Client: The target is phosphoheptose isomerase from Candidatus Roizmanbacteria, possibly a single domain of it.

Target sequence: MQLVEKQIHELGFIVKEKNDTRPWGVYFTFQINSLPAFINEFYHHLDIDTTTTSLSPKLLIIDPGHRLSWQYHNRRVNIWKVIAGEVAIPMNWTDREMPGLHYYPGEVVTIPSGMRHRLTALDTWAIIAEIWQHTDPHNLSNEEDIIRLSDDYGRAGTS

Starting nanobody, numbered sequentially along the chain: QVQLQESGGGLVQAGGSLRLSCAASGGTLFTFYMGWFRQAPGKEREFVAASETSSDSTYYADSVRGRFTISRDNAKNTVYLEMNSLKPEDTAVYYCAALLELDLDTNVERSVLFWGQGTQVTVSS

Here is the predicted structure of the unmutated complex.
């Protein structure tokens, strides 16, 4: 992780929070003034509206064979880009989890508010760029906006 | 995307030498080690050697230590494997790899983020 943090700094990203307490791996959040550099690095060919929509840039590092909860959130859209590793991302509008499609480095997946989803690192570490696109400007999304339906680590039913 | 291209494989007599090269293109974000794995027919792929990209640190499997030397040219994003005193048991497809981390006490292959296509090395007796 020290080498990852060094490279984050070299890319011009200013870390707001590092969280290494998640059972699946580590995430970083960045100061909002890093958003233009973050978009330019990971999303440069996408038309992301930075003027009228509140955005929060994040980086996720998922341990091999680990996965996030089967979850949804009500106040944000997630825009995921696979930077490294192969991942599986089941998605459904209902609570029923089905096998997910596999995604590879360079691919982008948009997860609308309310969409049930899960992120799984397959045989290797996975690294995901994430933009939270907040849907309520008067009540920004946060980590408490997560509704977990099932979880490998005993967190299901929590927000 | 990171792409890794190997070269330098071939047929060599036992006791001989070969030099493998691996050039990386397409960016190297979050790849802090570059190195080599190999796979003999009917066997699992195994770690051979790796170099840390930001230091002089090098790492070798016990079976090749003292015979193989890994080096790098950071200006070209290229890693080299000089293989000396080759034995028939070194016969394998050799794969270049870019890795997030290296811990020889674990399954190192799980830290590989990008693989090369492989180059055949054949050592005749």
């Amino acid at each position: 992780m020290q080498l990852v943090e060094k490279q984050i700094h070299e890319l011009g990203f200013i870390v707001k929070e590092k969280n290494d307490t998640r059972p699946w791996g580590v995430y970083f959040t960045f100061q909002i003034n890093s958003l233009p550099a973050f978009i330019n690095e990971f999303y440069h060919h996408l038309d992301i509206d930075t003027t009228t929509t509140s955005l929060s840039p994040k980086l996720l590092i998922i341990d091999p064979g680990h996965r996030l909860s089967w979850q949804y959130h009500n106040r944000r859209v997630n825009i995921w880009k696979v930077i490294a590793g192969e991942v599986a991302i089941p998605m459904n509008w209902t609570d029923r989890e089905m096998p997910g499609l596999h995604y590879y480095p360079g691919e982008v997946v948009t997860i609308p508010s309310g969409m049930r989803h899960r992120l799984t690192a397959l045989d290797t570490w996975a690294i995901i760029a994430e933009i939270w696109q907040h849907t309520d400007p008067h009540n920004l999304s946060n980590e408490e906006d997560i509704i977990r339906l099932s979880d490998d680590y005993g967190r299901a039913g929590t927000s | 995307q990171v792409q890794l291209q190997e070269s330098g494989g071939g047929l060599v007599q036992a006791g001989g030498s070969l030099r493998l090269s691996c050039a990386a293109s397409g960016g190297t974000l979050f790849t802090f080690y570059m190195g080599w794995f190999r796979q003999a027919p009917g066997k699992e792929r195994e770690f051979v050697a790796a170099s840390e990209t930001s230091s002089d640190s090098t790492y070798y499997a016990d079976s090749v230590r003292g015979r193989f030397t890994i080096s790098r040219d950071n200006a070209k994003n290229t890693v080299y494997l000089e293989m000396n005193s080759l034995k028939p048991e070194d016969t394998a497809v050799y794969y270049c790899a870019a890795l997030l981390e290296l811990d020889l006490d674990t399954n190192v292959e799980r830290s590989v983020l990008f693989w090369g296509q492989g180059t055949q090395v054949t050592v005749s007796s």

Consultant: All the structures and binding effects here are computed, and it would take experiments to confirm them.

Client: What does T106G+S111D do to the nanobody?

Consultant: Predicted affinity rises. Both edits are in CDR3. S111 only grazes the target's W125, whereas D111 hydrogen-bonds to it, as suits a good acceptor like aspartate. Binder position 106 has no steady contact before or after. The new bond is a plausible cause, though neither edit is tested alone. Both carry forward in the best design so far.

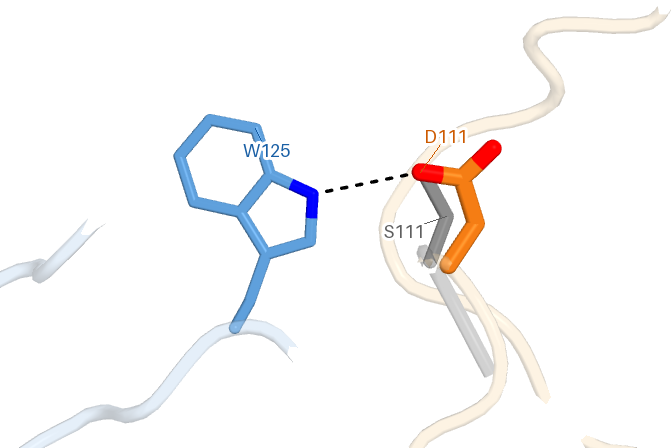
S111D beside target W125, with the old side chain gray, the new one orange and target residues blue. In every panel, a dashed line is a polar contact in that particular model; the text goes by what most predictions agree on, which may be fewer bonds.

Client: What about F30R+L100M?

Consultant: The predicted effect is strongly negative. In CDR1, F30 sits among target V4, Q7, L59, I83 and I127, with a backbone hydrogen bond to Q7. In CDR3, L100 rests against target W125. The edited design has no reliable placement. Arginine's charge probably suits that largely hydrophobic pocket poorly, though methionine may contribute.

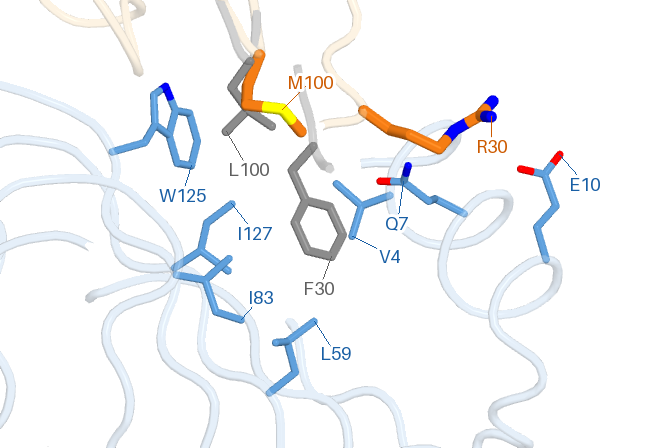
F30R+L100M overlaid on the earlier pose, near target V4, Q7, L59, I83, W125 and I127.

Client: And L29F+L100V?

Consultant: By the model, this design is much less likely to bind. L29, in CDR1, lies against target Q7, L11, E41 and F42. Phenylalanine adds bulk there, while valine shortens the side chain that reaches target W125. No dependable complex emerges to show which matters.

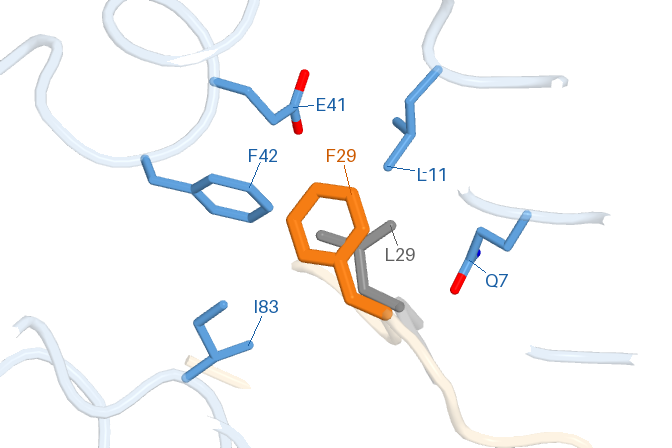
L29F near target Q7, L11, E41, F42 and I83.

Client: How does E52R+L113F fare?

Consultant: It is predicted to be very harmful. E52, in CDR2, just brushes target L3, and L113, in CDR3, nestles against target A84 and W125. The charge reversal could be responsible, or the ring may not fit leucine's space; the new arrangement is too uncertain to tell.

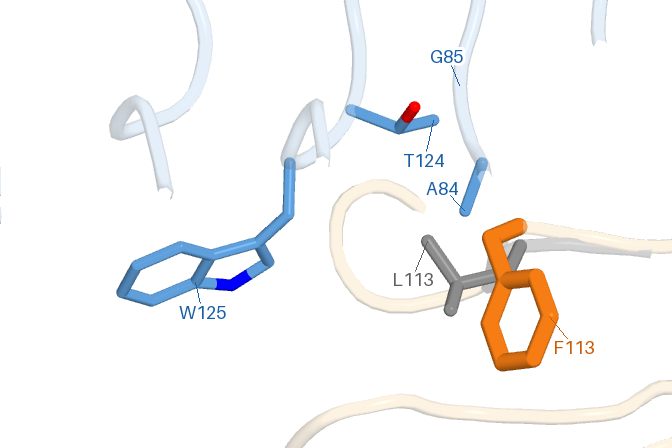
L113F overlaid on the earlier pose, near target A84, G85, T124 and W125.

Client: What happens with L100V+R110K?

Consultant: Predicted affinity falls sharply, and the model cannot settle on a complex. R110, in CDR3, leans on target P64 and forms a backbone-to-backbone hydrogen bond with target W125. Lysine keeps the charge and could keep that bond, so I suspect valine's shorter reach toward W125, without proof.

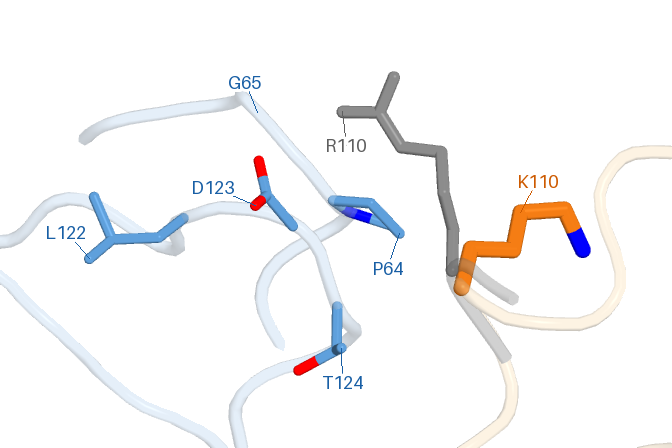
R110K near target P64, G65, D123 and T124.

Client: What does F32L+L113I do?

Consultant: The predicted effect is heavily negative. F32, in CDR1, covers the target's helical residues L3, V4 and Q7, while L113 meets target A84 and W125. The new contacts are unresolved. Both replacements remain hydrophobic, suggesting that shape matters: leucine lacks the flat ring, and isoleucine branches closer to the backbone.

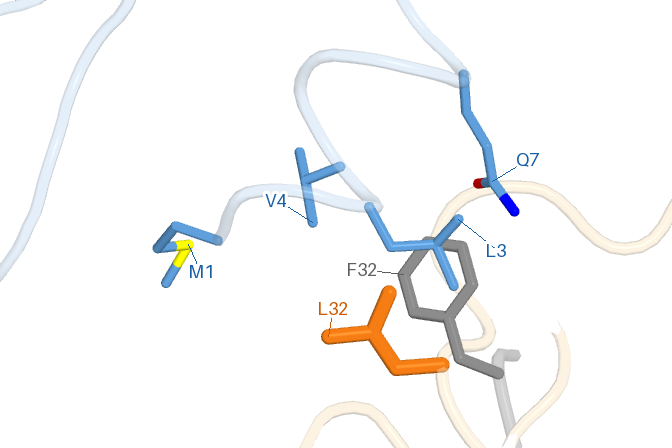
F32L near target M1, L3, V4 and Q7.

Client: How about L29D+F30V?

Consultant: This design is far less likely to bind, by the model, which finds no convincing fit. Aspartate brings a negative charge to where L29 touches target E41, and valine would fill much less of F30's pocket around target L59, I83 and I127. Either could account for it.

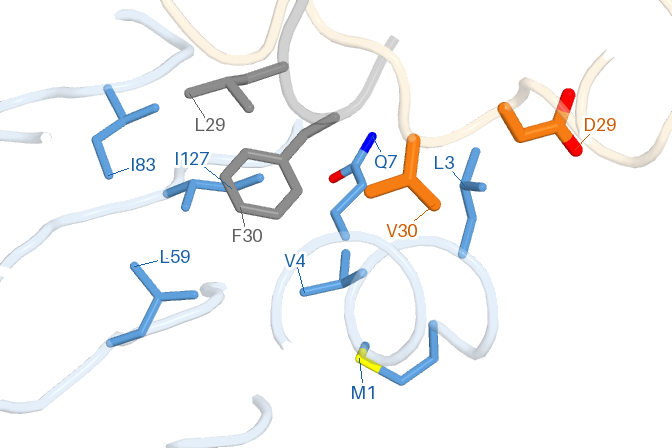
L29D+F30V near target V4, Q7, L59, I83 and I127.

Client: And L29V+D111E?

Consultant: Predicted affinity falls steeply. Valine shortens the side chain facing target L11 and F42, and glutamate lengthens the one hydrogen-bonded to target W125. Hydrogen bonds depend on geometry, so keeping the charge may not be enough, but there is no trustworthy structure to check.

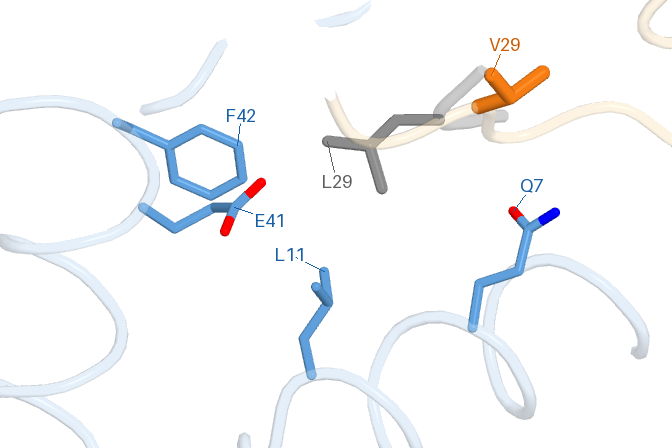
L29V near target Q7, L11, E41 and F42.

Client: What comes of F30Y+R110Q?

Consultant: The pair is predicted to be very harmful, leaving the binder's position uncertain. Tyrosine adds a hydroxyl to the ring lodged by target I83 and I127, and burying that group without a partner is usually costly. Glutamine also removes the charge beside target P64, so the cause stays open.

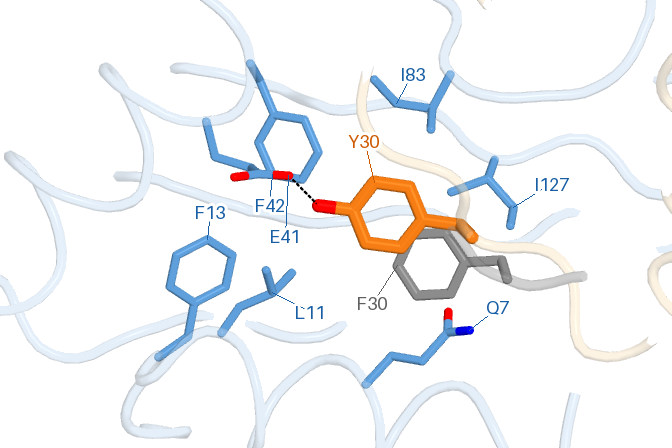
F30Y near target Q7, L11, F42, I83 and I127.

Client: What about L29F+R110K?

Consultant: The predicted effect is negative. F29 keeps leucine's contacts with target L11, E41 and F42 but loses Q7. Its neighbor F30 gains target I8 and loses I83, while K110 preserves the P64 contact and the backbone bond to target W125. The larger ring may be nudging F30 out of its seat.

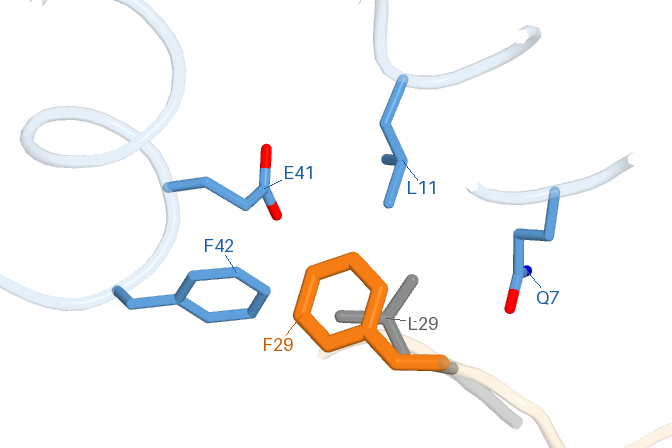
L29F near target Q7, L11, E41 and F42.

Client: How does F30Q+F32L do?

Consultant: By the model, binding becomes much less likely, with no credible docking. Both rings that lie against target V4 and Q7 are gone, and polar glutamine replaces the one reaching target L59, I83 and I127. I infer that the lost hydrophobic coverage matters, though I can't divide the effect between them.

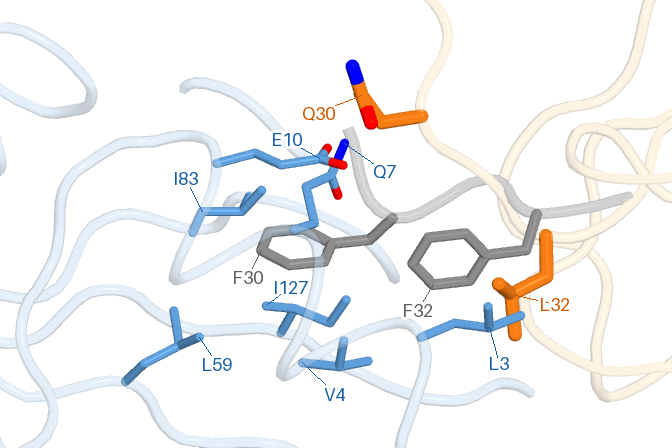
F30Q+F32L overlaid on the earlier pose, near target L3, V4, Q7, L59, I83 and I127.

Client: And L100R+R110P?

Consultant: Predicted affinity falls a long way. Arginine puts a charge where leucine touches target W125. Proline has no backbone NH and restricts the loop, which could disrupt position 110's backbone bond to that same tryptophan. With the complex unresolved, both remain conjectures.

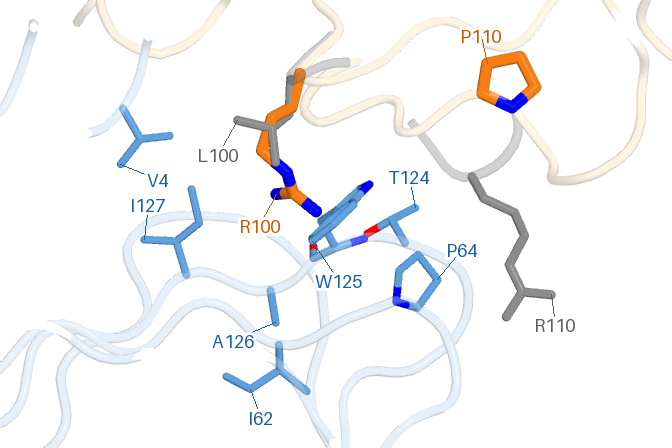
L100R+R110P overlaid on the earlier pose, near target V4, P64, W125 and I127.

Client: What does L100V+L113F give?

Consultant: A large negative effect is predicted. Both leucines touch target W125; one becomes smaller and the other bulkier, and no reliable arrangement results. Each edit has also appeared in another poorly predicted pair, which casts suspicion on both without isolating either.

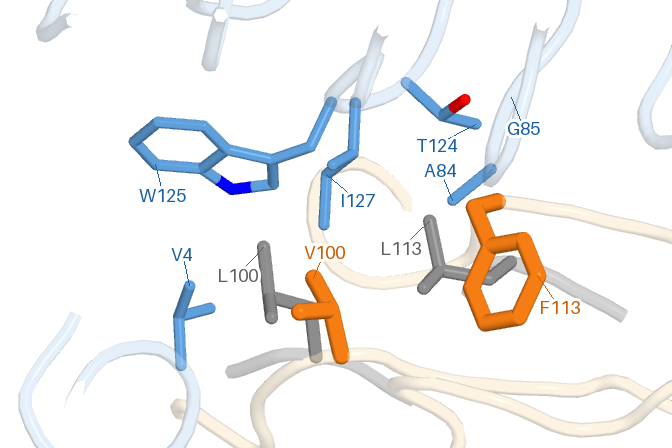
L100V+L113F near target V4, A84, W125 and I127.

Client: What about S54H+E101I?

Consultant: It is predicted to be harmless, with no clear gain. In CDR2, S54 skims target L3, and H54 has no steady contact. In CDR3, I101 touches target W125 just as E101 does, so that contact seems not to need the charge. The best design so far still has only T106G+S111D.

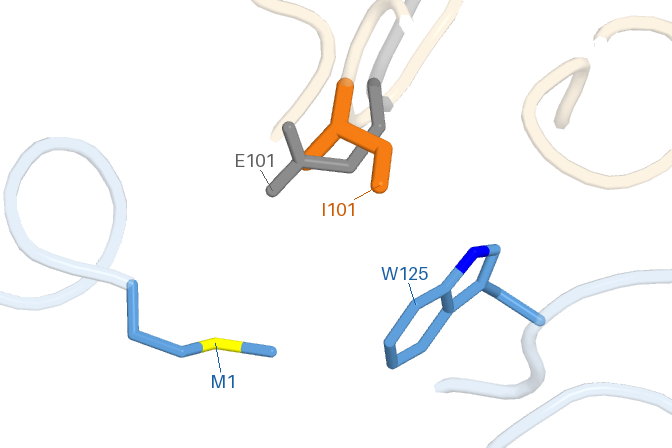
E101I near target M1 and W125.

Client: What does L100F do?

Consultant: Predicted affinity rises substantially. Leucine reaches only target W125, while phenylalanine keeps that contact and extends to target V4, I61 and I127. The ring appears to fill a hydrophobic hollow between the helix and strands that leucine leaves partly empty. As the sole edit, it earns the credit and joins the best design so far.

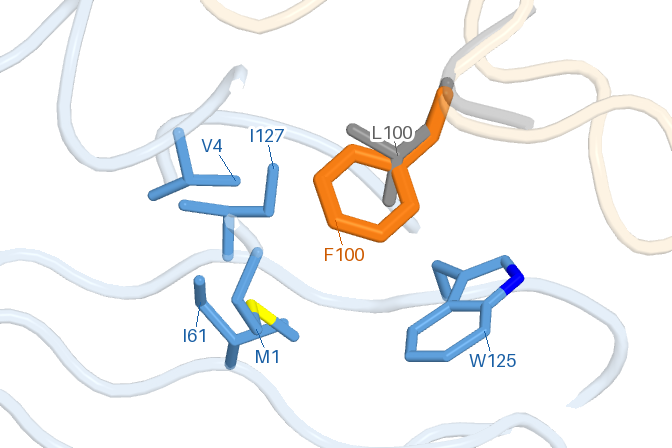
L100F near target M1, V4, I61, W125 and I127.

Client: And F100D+F114L?

Consultant: These edits are predicted to be severely harmful, and the placement becomes unreliable. Aspartate offers a short, charged side chain to F100's hydrophobic hollow, a likely mismatch. Leucine also removes the CDR3 ring that rests on target A84 and P105, which may add to the loss.

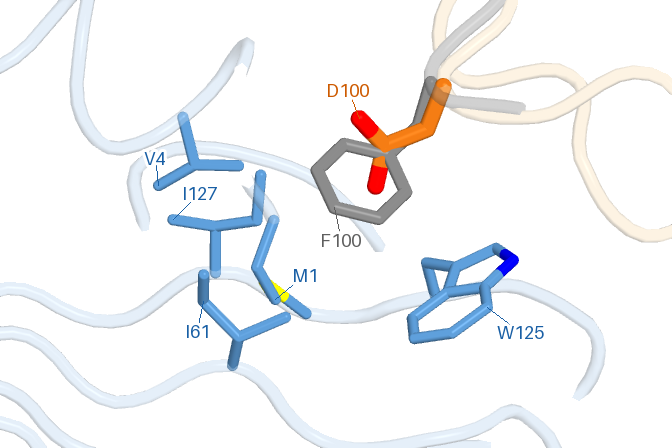
F100D overlaid on the earlier pose, near target V4, I61, W125 and I127.

Client: How does L29S+R110K turn out?

Consultant: The predicted effect is positive. S29 gives up leucine's contacts and only grazes target A84 and I127. The binder's T28 takes over at target Q7 and L11 and hydrogen-bonds to target E41, suggesting that CDR1 resettles. K110 keeps target P64 and the W125 backbone bond, but loses the bond arginine makes to target D123's backbone in the preceding best design.

This pair carries forward. R110K also appears in weaker predictions, so serine is the likelier contributor, but those designs lack F100 and the comparison isn't clean.

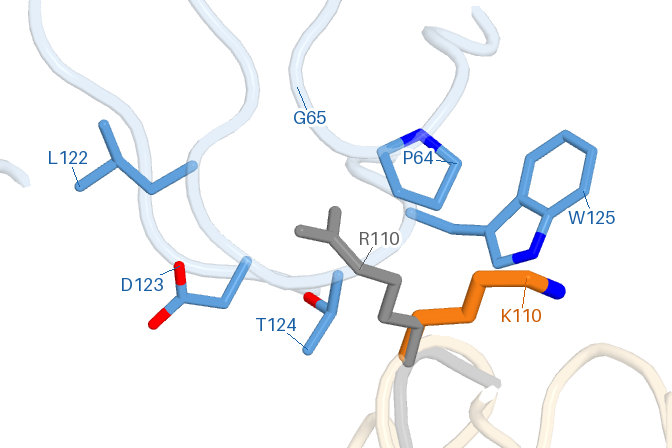
R110K near target P64, D123, T124 and W125.

Client: What about F100L+F114W?

Consultant: By the model, this design is much less likely to bind. L100 retains target W125 but loses V4, I61 and I127. W114 touches target A84 and P105 as phenylalanine does, and F30 regains a backbone bond to target Q7. Since L100F alone gives a large predicted gain, reversing it probably explains the drop, though tryptophan isn't cleared.

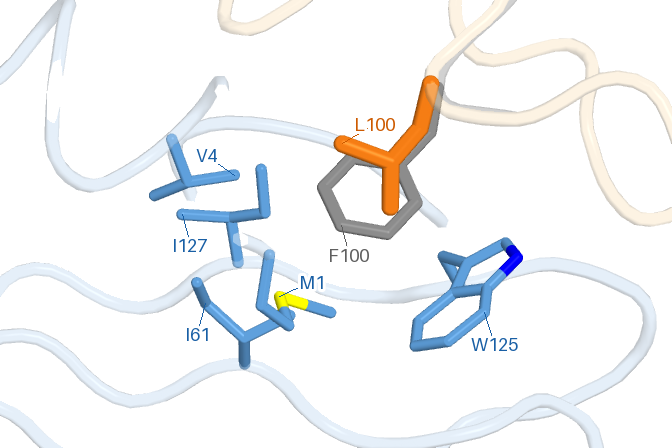
F100L near target V4, I61, W125 and I127.

Client: Which design is best overall?

Consultant: The one carrying L29S+L100F+T106G+R110K+S111D. Its predicted affinity is far above the starting nanobody's, and its interface is modelled with confidence.

Final sequence: QVQLQESGGGLVQAGGSLRLSCAASGGTSFTFYMGWFRQAPGKEREFVAASETSSDSTYYADSVRGRFTISRDNAKNTVYLEMNSLKPEDTAVYYCAALFELDLDGNVEKDVLFWGQGTQVTVSS

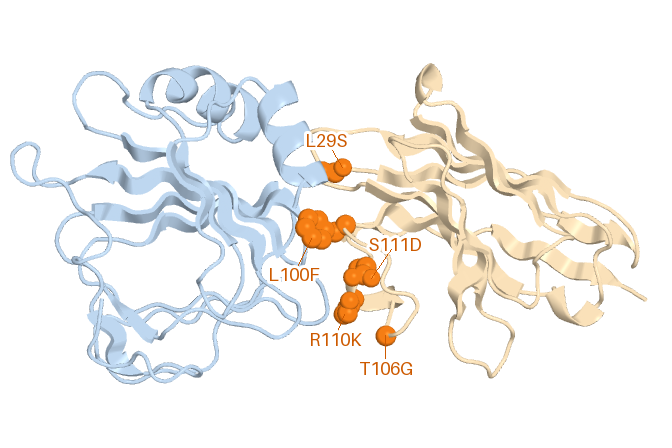
The final complex, with the target pale blue, the binder pale orange and side chains that differ from the start as orange spheres.

Client: So what does this target want from a binder?

Consultant: The predictions favor aromatic rings on the hydrophobic surface where its helix meets its strands. The clearest case is binder F100, against target V4, I61, W125 and I127. Binder F30 fills the neighboring pocket by target L59, I83 and I127, and F32 covers target L3, V4 and Q7, although the evidence for these two comes from paired edits.

Around target W125, they favor aspartate at binder position 111 for a hydrogen bond, leucine at 113, and lysine or arginine at 110 with its backbone bond intact. Binder F114 covers target A84 and P105, while 101 seems tolerant. With F100 present, serine at 29 suits an arrangement in which binder T28 bonds to target E41.

The predictions argue against charged or smaller side chains at binder positions 30 and 100, and call for caution with a hydroxyl on ring 30, a ring at 29 or 113, and proline at 110. Even conservative swaps appear in designs with large predicted losses, so fit seems to matter as much as hydrophobicity.